The target is a bacterial protein containing a DUF6869 domain, and the sequence used here may cover only part of the full protein.

Target sequence: MSERSTEIEAWAMAYIELYESGAPVNEKHALWWAAEQFMLPEDEAAAEKSWETILAIVARNPSGTVLSVLAAGPLEDLIHYFGPLFVSRIEQQARSDQTFRDLLGGVWESGQPDIWKRVAASRGPIW

The starting binder is a helical miniprotein of 65 residues: SREERIKADKELLNGYKKRIEKAESVKEKREIFQEAKEIRYANAGDLDFLRLFLLFTIFFAKSIQ

The two are predicted to dock like this:
């Protein structure tokens, strides 16, 4: 496993534990950094890491609470700020991964209209 | 001041939180959340606001479970 892959998996595990531990979820939590790390990807390299981590989180079959936060926050932000970079990959992932297709149902309309139209066509039931 | 701005932003988001608490359907909760999300996108460079909005997003996600 590469160093980058290890970083992505550690981030994904921390994100899931943050929400599933039963402890209060706020800035005092030791794992709060995992939620903050999705805030405002600064460039395409950061957006790529966010994409990989979103996929790693989904692959771990987390709770509905985790998926709800992931959809409403990081995934929607990625579509909003970096839609052209990811739309084809979103379409491809939704075709092969029912959990990801269902997750898109929690994403509210955002970003460029032509990109959003493609994302919306790829999603499952709207939440 | 920065402190006054943060307090105003907390009060703004608390208003949305109360509206979501009163909403009777997931669809209505999502519509209210989207209204607040538009303000978040208008403040994309304001890290203080984004941190407050992260807490609000967590609240919303729990409210639709």

The site is mostly helical. The binder's third helix lies along a largely hydrophobic stretch that includes target Y19, V25, W32 and M39, while its second helix meets the acidic target residues E76 and D77 and the rings of H80, Y81 and W108. All structures and binding changes described here come from a computational model, not from experiment. Each step makes one replacement in the running best, which at first is the starting design.

Q: In the binder's second helix, R30 rests against target G106 and W108. What does R30W do?

A: Predicted affinity decreases, and the replacement is dropped. The model cannot place this binder reliably, so its contacts are unknown. A bulky, rigid ring may be hard to fit against this target loop.

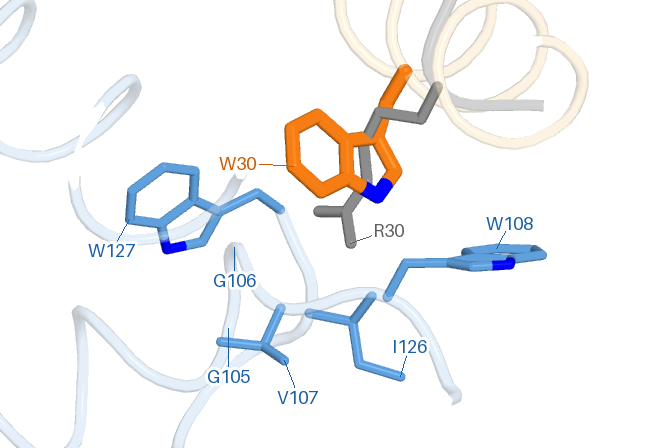
R30W is shown with the old side chain in gray, the new one in orange, and target residues including G106, W108 and W127 in blue. Only one of the repeated predictions is pictured each time, with dashes for its possible hydrogen bonds; a bond that most other predictions lack is treated as absent in the text.

Q: Binder L55, in the third helix, touches target N26 and W32. How does L55F fare?

A: It brings a large predicted loss, so leucine stays. No dependable bound arrangement emerges. Phenylalanine is also hydrophobic, but its ring may be too big for the space.

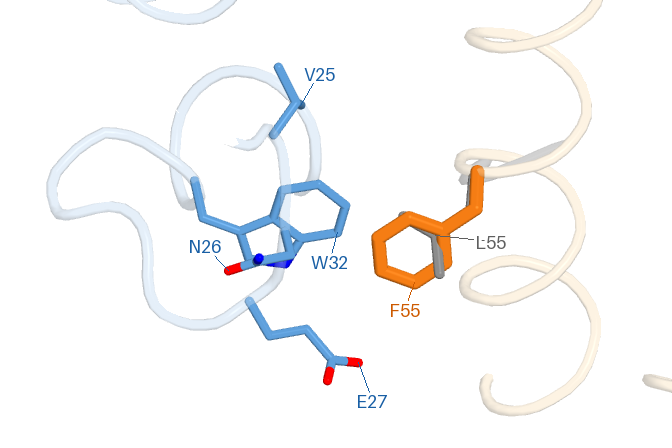
L55F is shown beside target V25, N26, E27 and W32.

Q: Binder K18, in the first helix, has no lasting contact with the target. What follows from reversing its charge with K18E?

A: Predicted affinity is essentially unchanged, and lysine is retained. Glutamate makes no lasting contact either, so the position is probably too remote to matter.

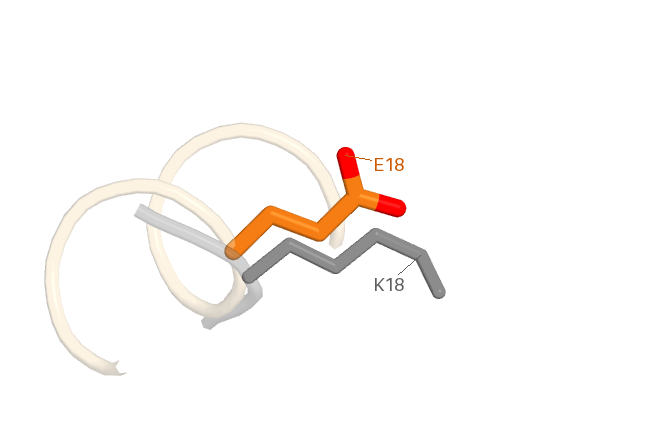
K18E is shown with no target residue near enough to draw.

Q: Binder Y41, in the second helix, hydrogen-bonds to target E76 and D77 and leans on H80 and Y81. What happens with Y41S?

A: Predicted affinity decreases sharply, and tyrosine stays. The model settles on no clear complex. Serine keeps a hydroxyl but presumably cannot fill the space left by the ring.

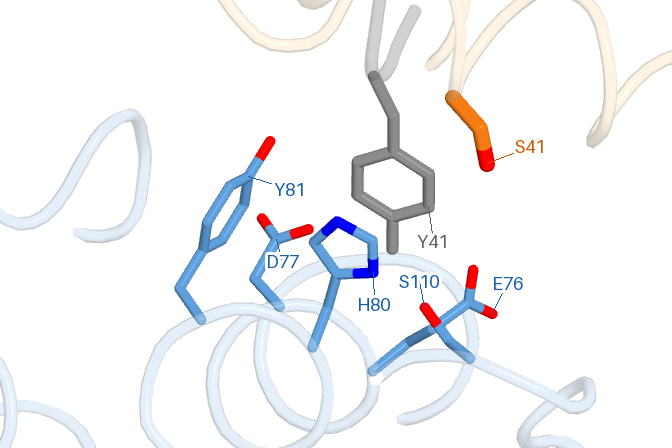
Y41S is shown with target E76, D77, H80 and Y81.

Q: What if binder L55, against target N26 and W32, becomes polar through L55N?

A: The result is a predicted loss, and the replacement is discarded. The binder's placement is uncertain. Asparagine is close to leucine in size, so this step and L55F together suggest that both hydrophobicity and shape matter here.

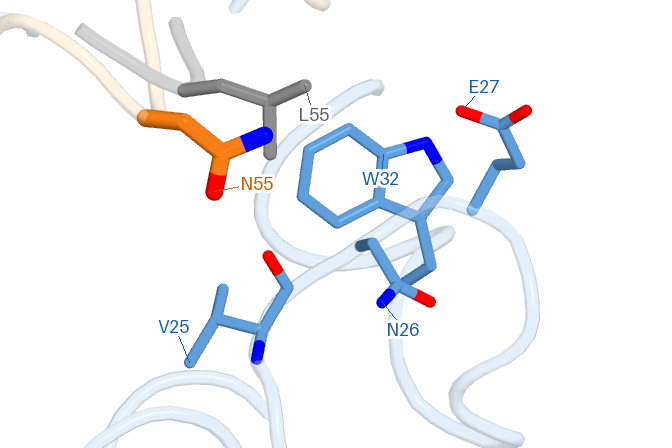
L55N is shown near target N26 and W32.

Q: Y41W puts a larger ring where binder tyrosine meets target E76, D77, H80 and Y81. What is the effect?

A: Predicted affinity holds about level, and the running best keeps tyrosine. Tryptophan lacks tyrosine's hydrogen bonds but lies against target E76, H80, Y81 and S110, while binder Q34 gains a hydrogen bond to the target E109 backbone. These contacts may make up the difference.

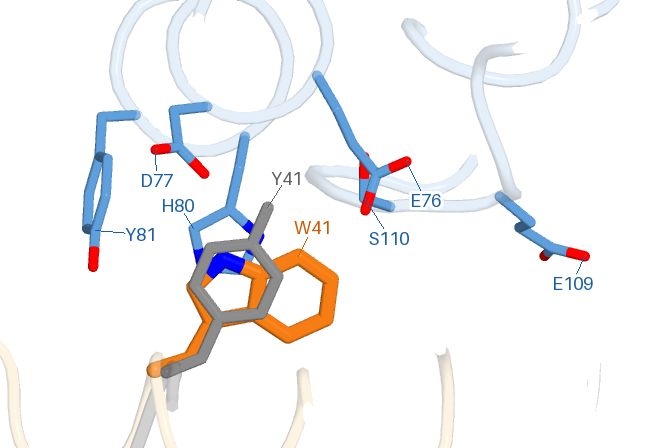
Y41W is shown among target E76, H80, Y81, E109 and S110.

Q: What about Y41L, which offers the same target acids and rings an aliphatic side chain?

A: A large predicted loss rules it out. The model finds no trustworthy placement, and hydrophobicity alone seems a poor substitute for a flat aromatic ring.

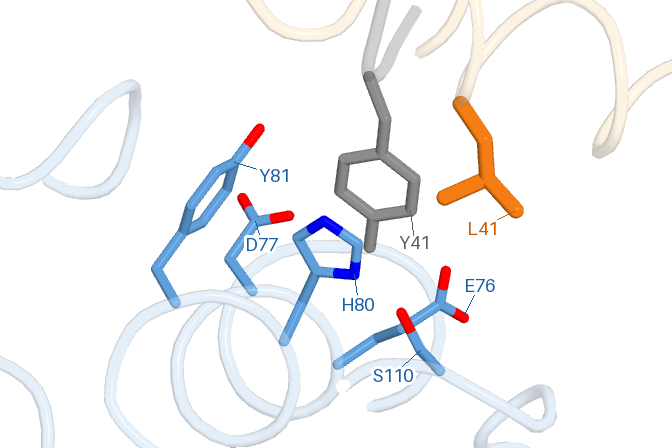
Y41L is shown with target E76, D77, H80 and Y81.

Q: Binder Q34, in the second helix, lies on target W108. What does Q34K change?

A: Predicted affinity hardly moves, so glutamine remains. Lysine also lies on W108, and binder Q65 picks up contact with target G64. Either long side chain can probably cover the tryptophan ring.

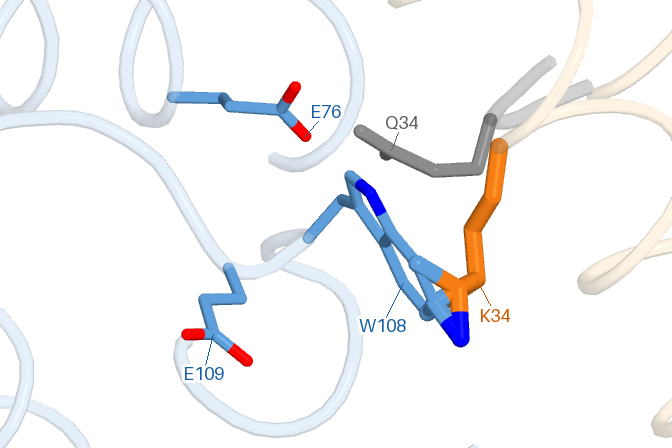
Q34K is shown beside target E76, W108 and E109.

Q: Binder T57, in the third helix, sits against target A72. How does T57Y turn out?

A: Predicted affinity decreases, and threonine stays. There is no reliable complex to inspect, but tyrosine may be too large where the two helices approach each other.

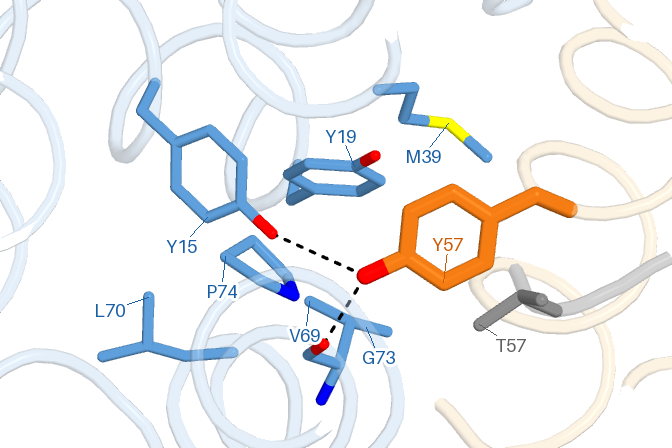
T57Y is shown with target residues including Y19, M39, V69 and G73.

Q: Y41N gives the binder an amide in place of the tyrosine that engages target E76, D77, H80 and Y81. What results?

A: The predicted loss is large, and tyrosine is kept. The bound arrangement is again unresolved. Asparagine can form hydrogen bonds, but it likely lacks the reach and surface of an aromatic ring.

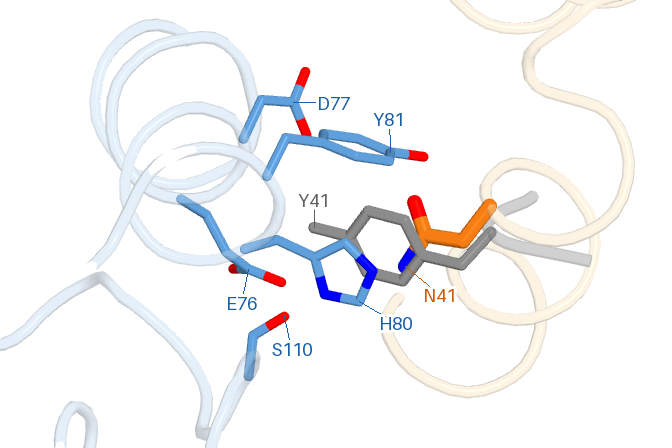
Y41N is shown near target E76, D77, H80 and Y81.

Q: Binder A44, in the loop between the second and third helices, touches target Y81. What does A44K do?

A: Predicted affinity increases, and this design becomes the running best. Lysine reaches target L40 as well as Y81, and binder L50 gains contact with target M39. No salt bridge appears for the lysine, so the benefit may come from its long hydrocarbon stem.

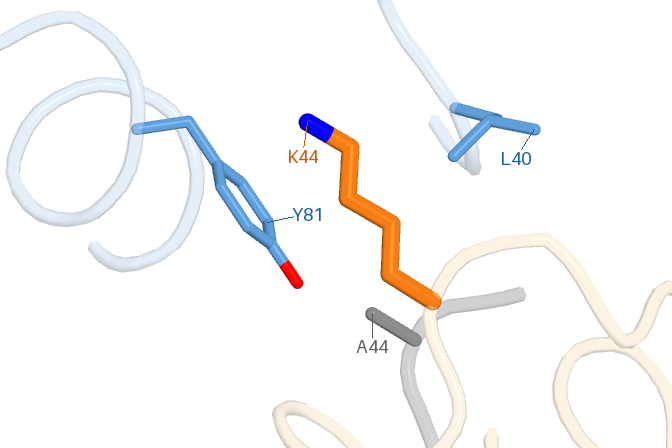
A44K is shown with target L40 and Y81.

Q: Binder L54, in the third helix, nestles against target W32, A35 and E36. With K44 in place, how does L54V fare?

A: It gives a predicted loss and is not carried forward. Valine touches target W32 and M39 but not A35 or E36, and binder I58 loses contact with W32. The shorter side chain probably fills this patch less well, and valine is also less suited to helices.

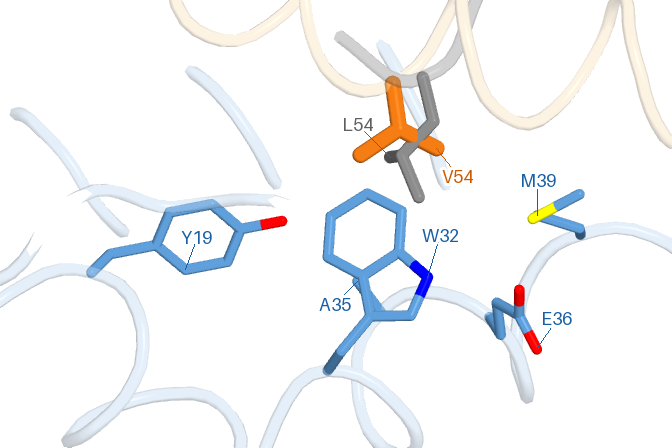
L54V is shown beside target W32, A35, E36 and M39.

Q: In the running best, binder R30 contacts target G106, W108 and W127. What happens when R30G removes the side chain?

A: There is a predicted gain, and R30G joins A44K in the running best. Glycine only grazes target W108. Binder L54 gains contact with target M39, while binder Y41 loses its hydrogen bond to E76 and binder Q65 its packing against T65. These contacts do not explain the gain, though the comparison with R30W suggests that bulk is unwelcome here.

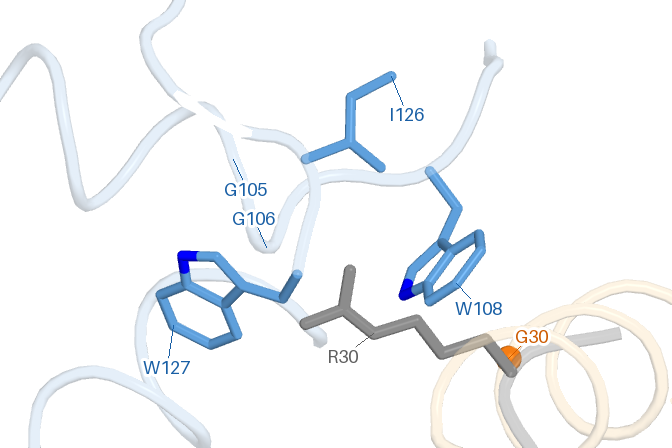
R30G is shown near target G106, W108 and W127.

Q: Binder K37, in the second helix, forms salt bridges with target E76 and D77 and a hydrogen bond to the A72 backbone. What is the effect of K37R?

A: Predicted affinity decreases, so lysine stays. Arginine keeps those interactions and also presses against E76, and binder Q65 regains its packing on target T65. However, binder Y41 loses its hydrogen bond to D77, so the broader charged group may disturb its neighbor.

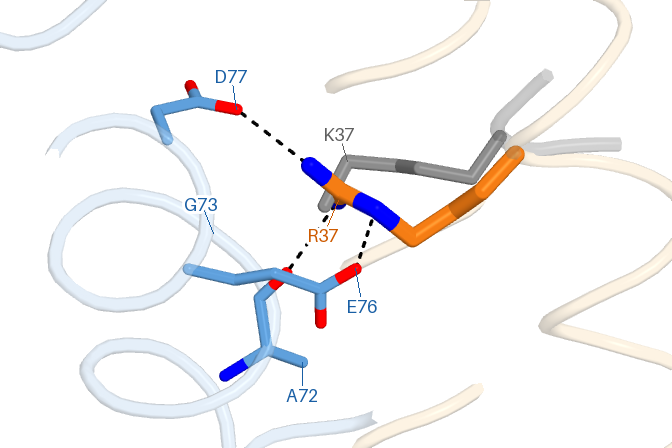
K37R is shown with target A72, G73, E76 and D77.

Q: Binder I58, in the third helix, contacts target Y19, V25 and W32. What comes of I58Y?

A: Predicted affinity increases greatly, and the running best takes on I58Y. Tyrosine keeps target Y19 and V25 and exchanges W32 for T65. Binder Y41 recovers its hydrogen bond to target E76, and binder I64 and Q65 settle against target S68 and T65, respectively. The longer aromatic side chain may seat the end of the helix more snugly.

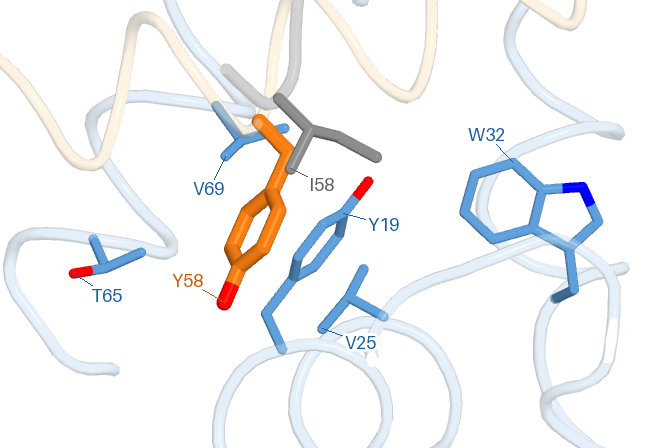
I58Y is shown among target Y19, V25, W32, T65 and V69.

Q: Binder Y41 now hydrogen-bonds to target E76 and D77 and rests on D77, H80 and Y81. How does the flexible side chain of Y41M do?

A: It causes a large predicted loss and is rejected. Methionine touches only target Y81. Binder K37 gains packing against target E76, but binder R40, K44 and Y58 lose contacts with target M39, Y81 and T65, respectively. An aromatic ring here seems to steady the wider interface.

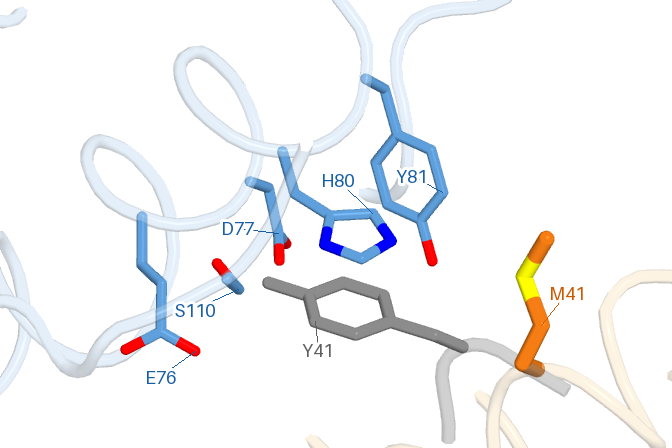
Y41M is shown with target E76, D77, H80 and Y81.

Q: Binder K37 still engages target E76, D77 and the A72 backbone. What does K37R do now that the binder carries Y58?

A: Again there is a predicted loss, and lysine remains. Arginine keeps the same partners, and new hydrogen bonds join binder Q34 to the target E109 backbone and binder Y41 to target S110. Yet Y41 lets go of target D77, and binder I64 leaves target S68. Both K37R steps break the bond between Y41 and D77, a plausible sign of crowding.

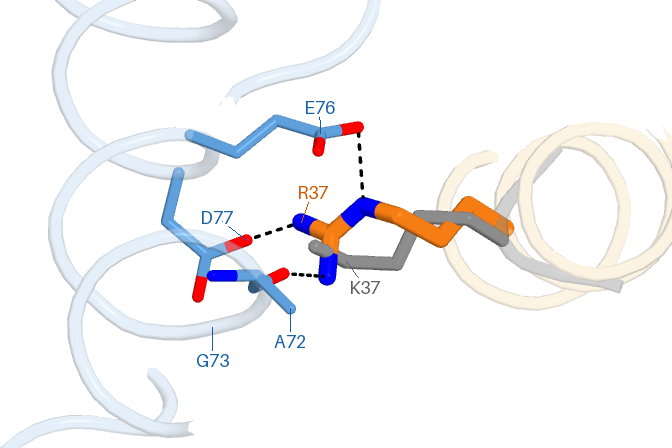
K37R is shown beside target A72, E76 and D77.

Q: Binder R40, in the second helix, makes a salt bridge with target D77 and a hydrogen bond to the M39 backbone. What follows from R40M?

A: Predicted affinity is about the same, and the running best keeps arginine. Methionine only brushes D77, and target E76 loses its salt bridge with binder K37 and its hydrogen bond with binder Y41. The contacts leave it unclear why this costs so little.

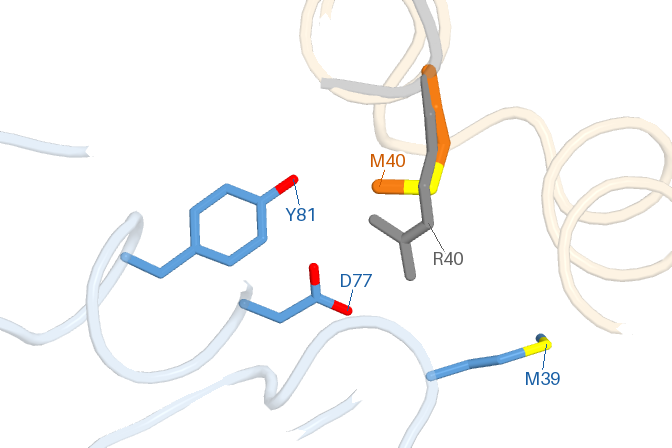
R40M is shown with target M39, D77 and Y81.

The best design overall carries R30G, A44K and I58Y, which together give a large predicted gain over the start and a confidently modelled interface.

Final sequence: SREERIKADKELLNGYKKRIEKAESVKEKGEIFQEAKEIRYANKGDLDFLRLFLLFTYFFAKSIQ

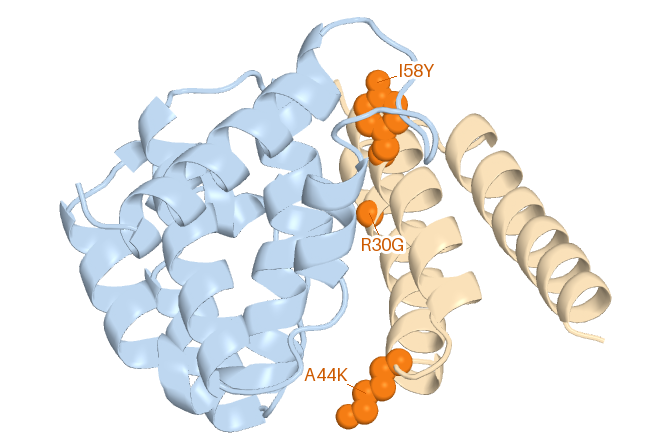
The whole final complex is shown with the target in pale blue, the binder in pale orange, and the side chains that differ from the start as orange spheres.

Against target E76, D77, H80 and Y81, the predictions favor an aromatic ring at binder position 41. Tyrosine and tryptophan serve about equally, whereas serine, asparagine, leucine and methionine all bring large predicted losses. Nearby, lysine is preferred to arginine at binder position 37, facing the acids, and to alanine at 44, where it reaches target L40 and Y81.

Along the hydrophobic stretch, the predictions favor leucines at binder positions 54 and 55 against target W32, and tyrosine at 58 against target Y19, V25 and T65. They argue against valine at 54, phenylalanine or asparagine at 55, and tyrosine in place of the compact threonine at 57. At binder position 30, beside target W108, they favor glycine over a bulky side chain, while positions 18, 34 and 40 tolerate the replacements tried.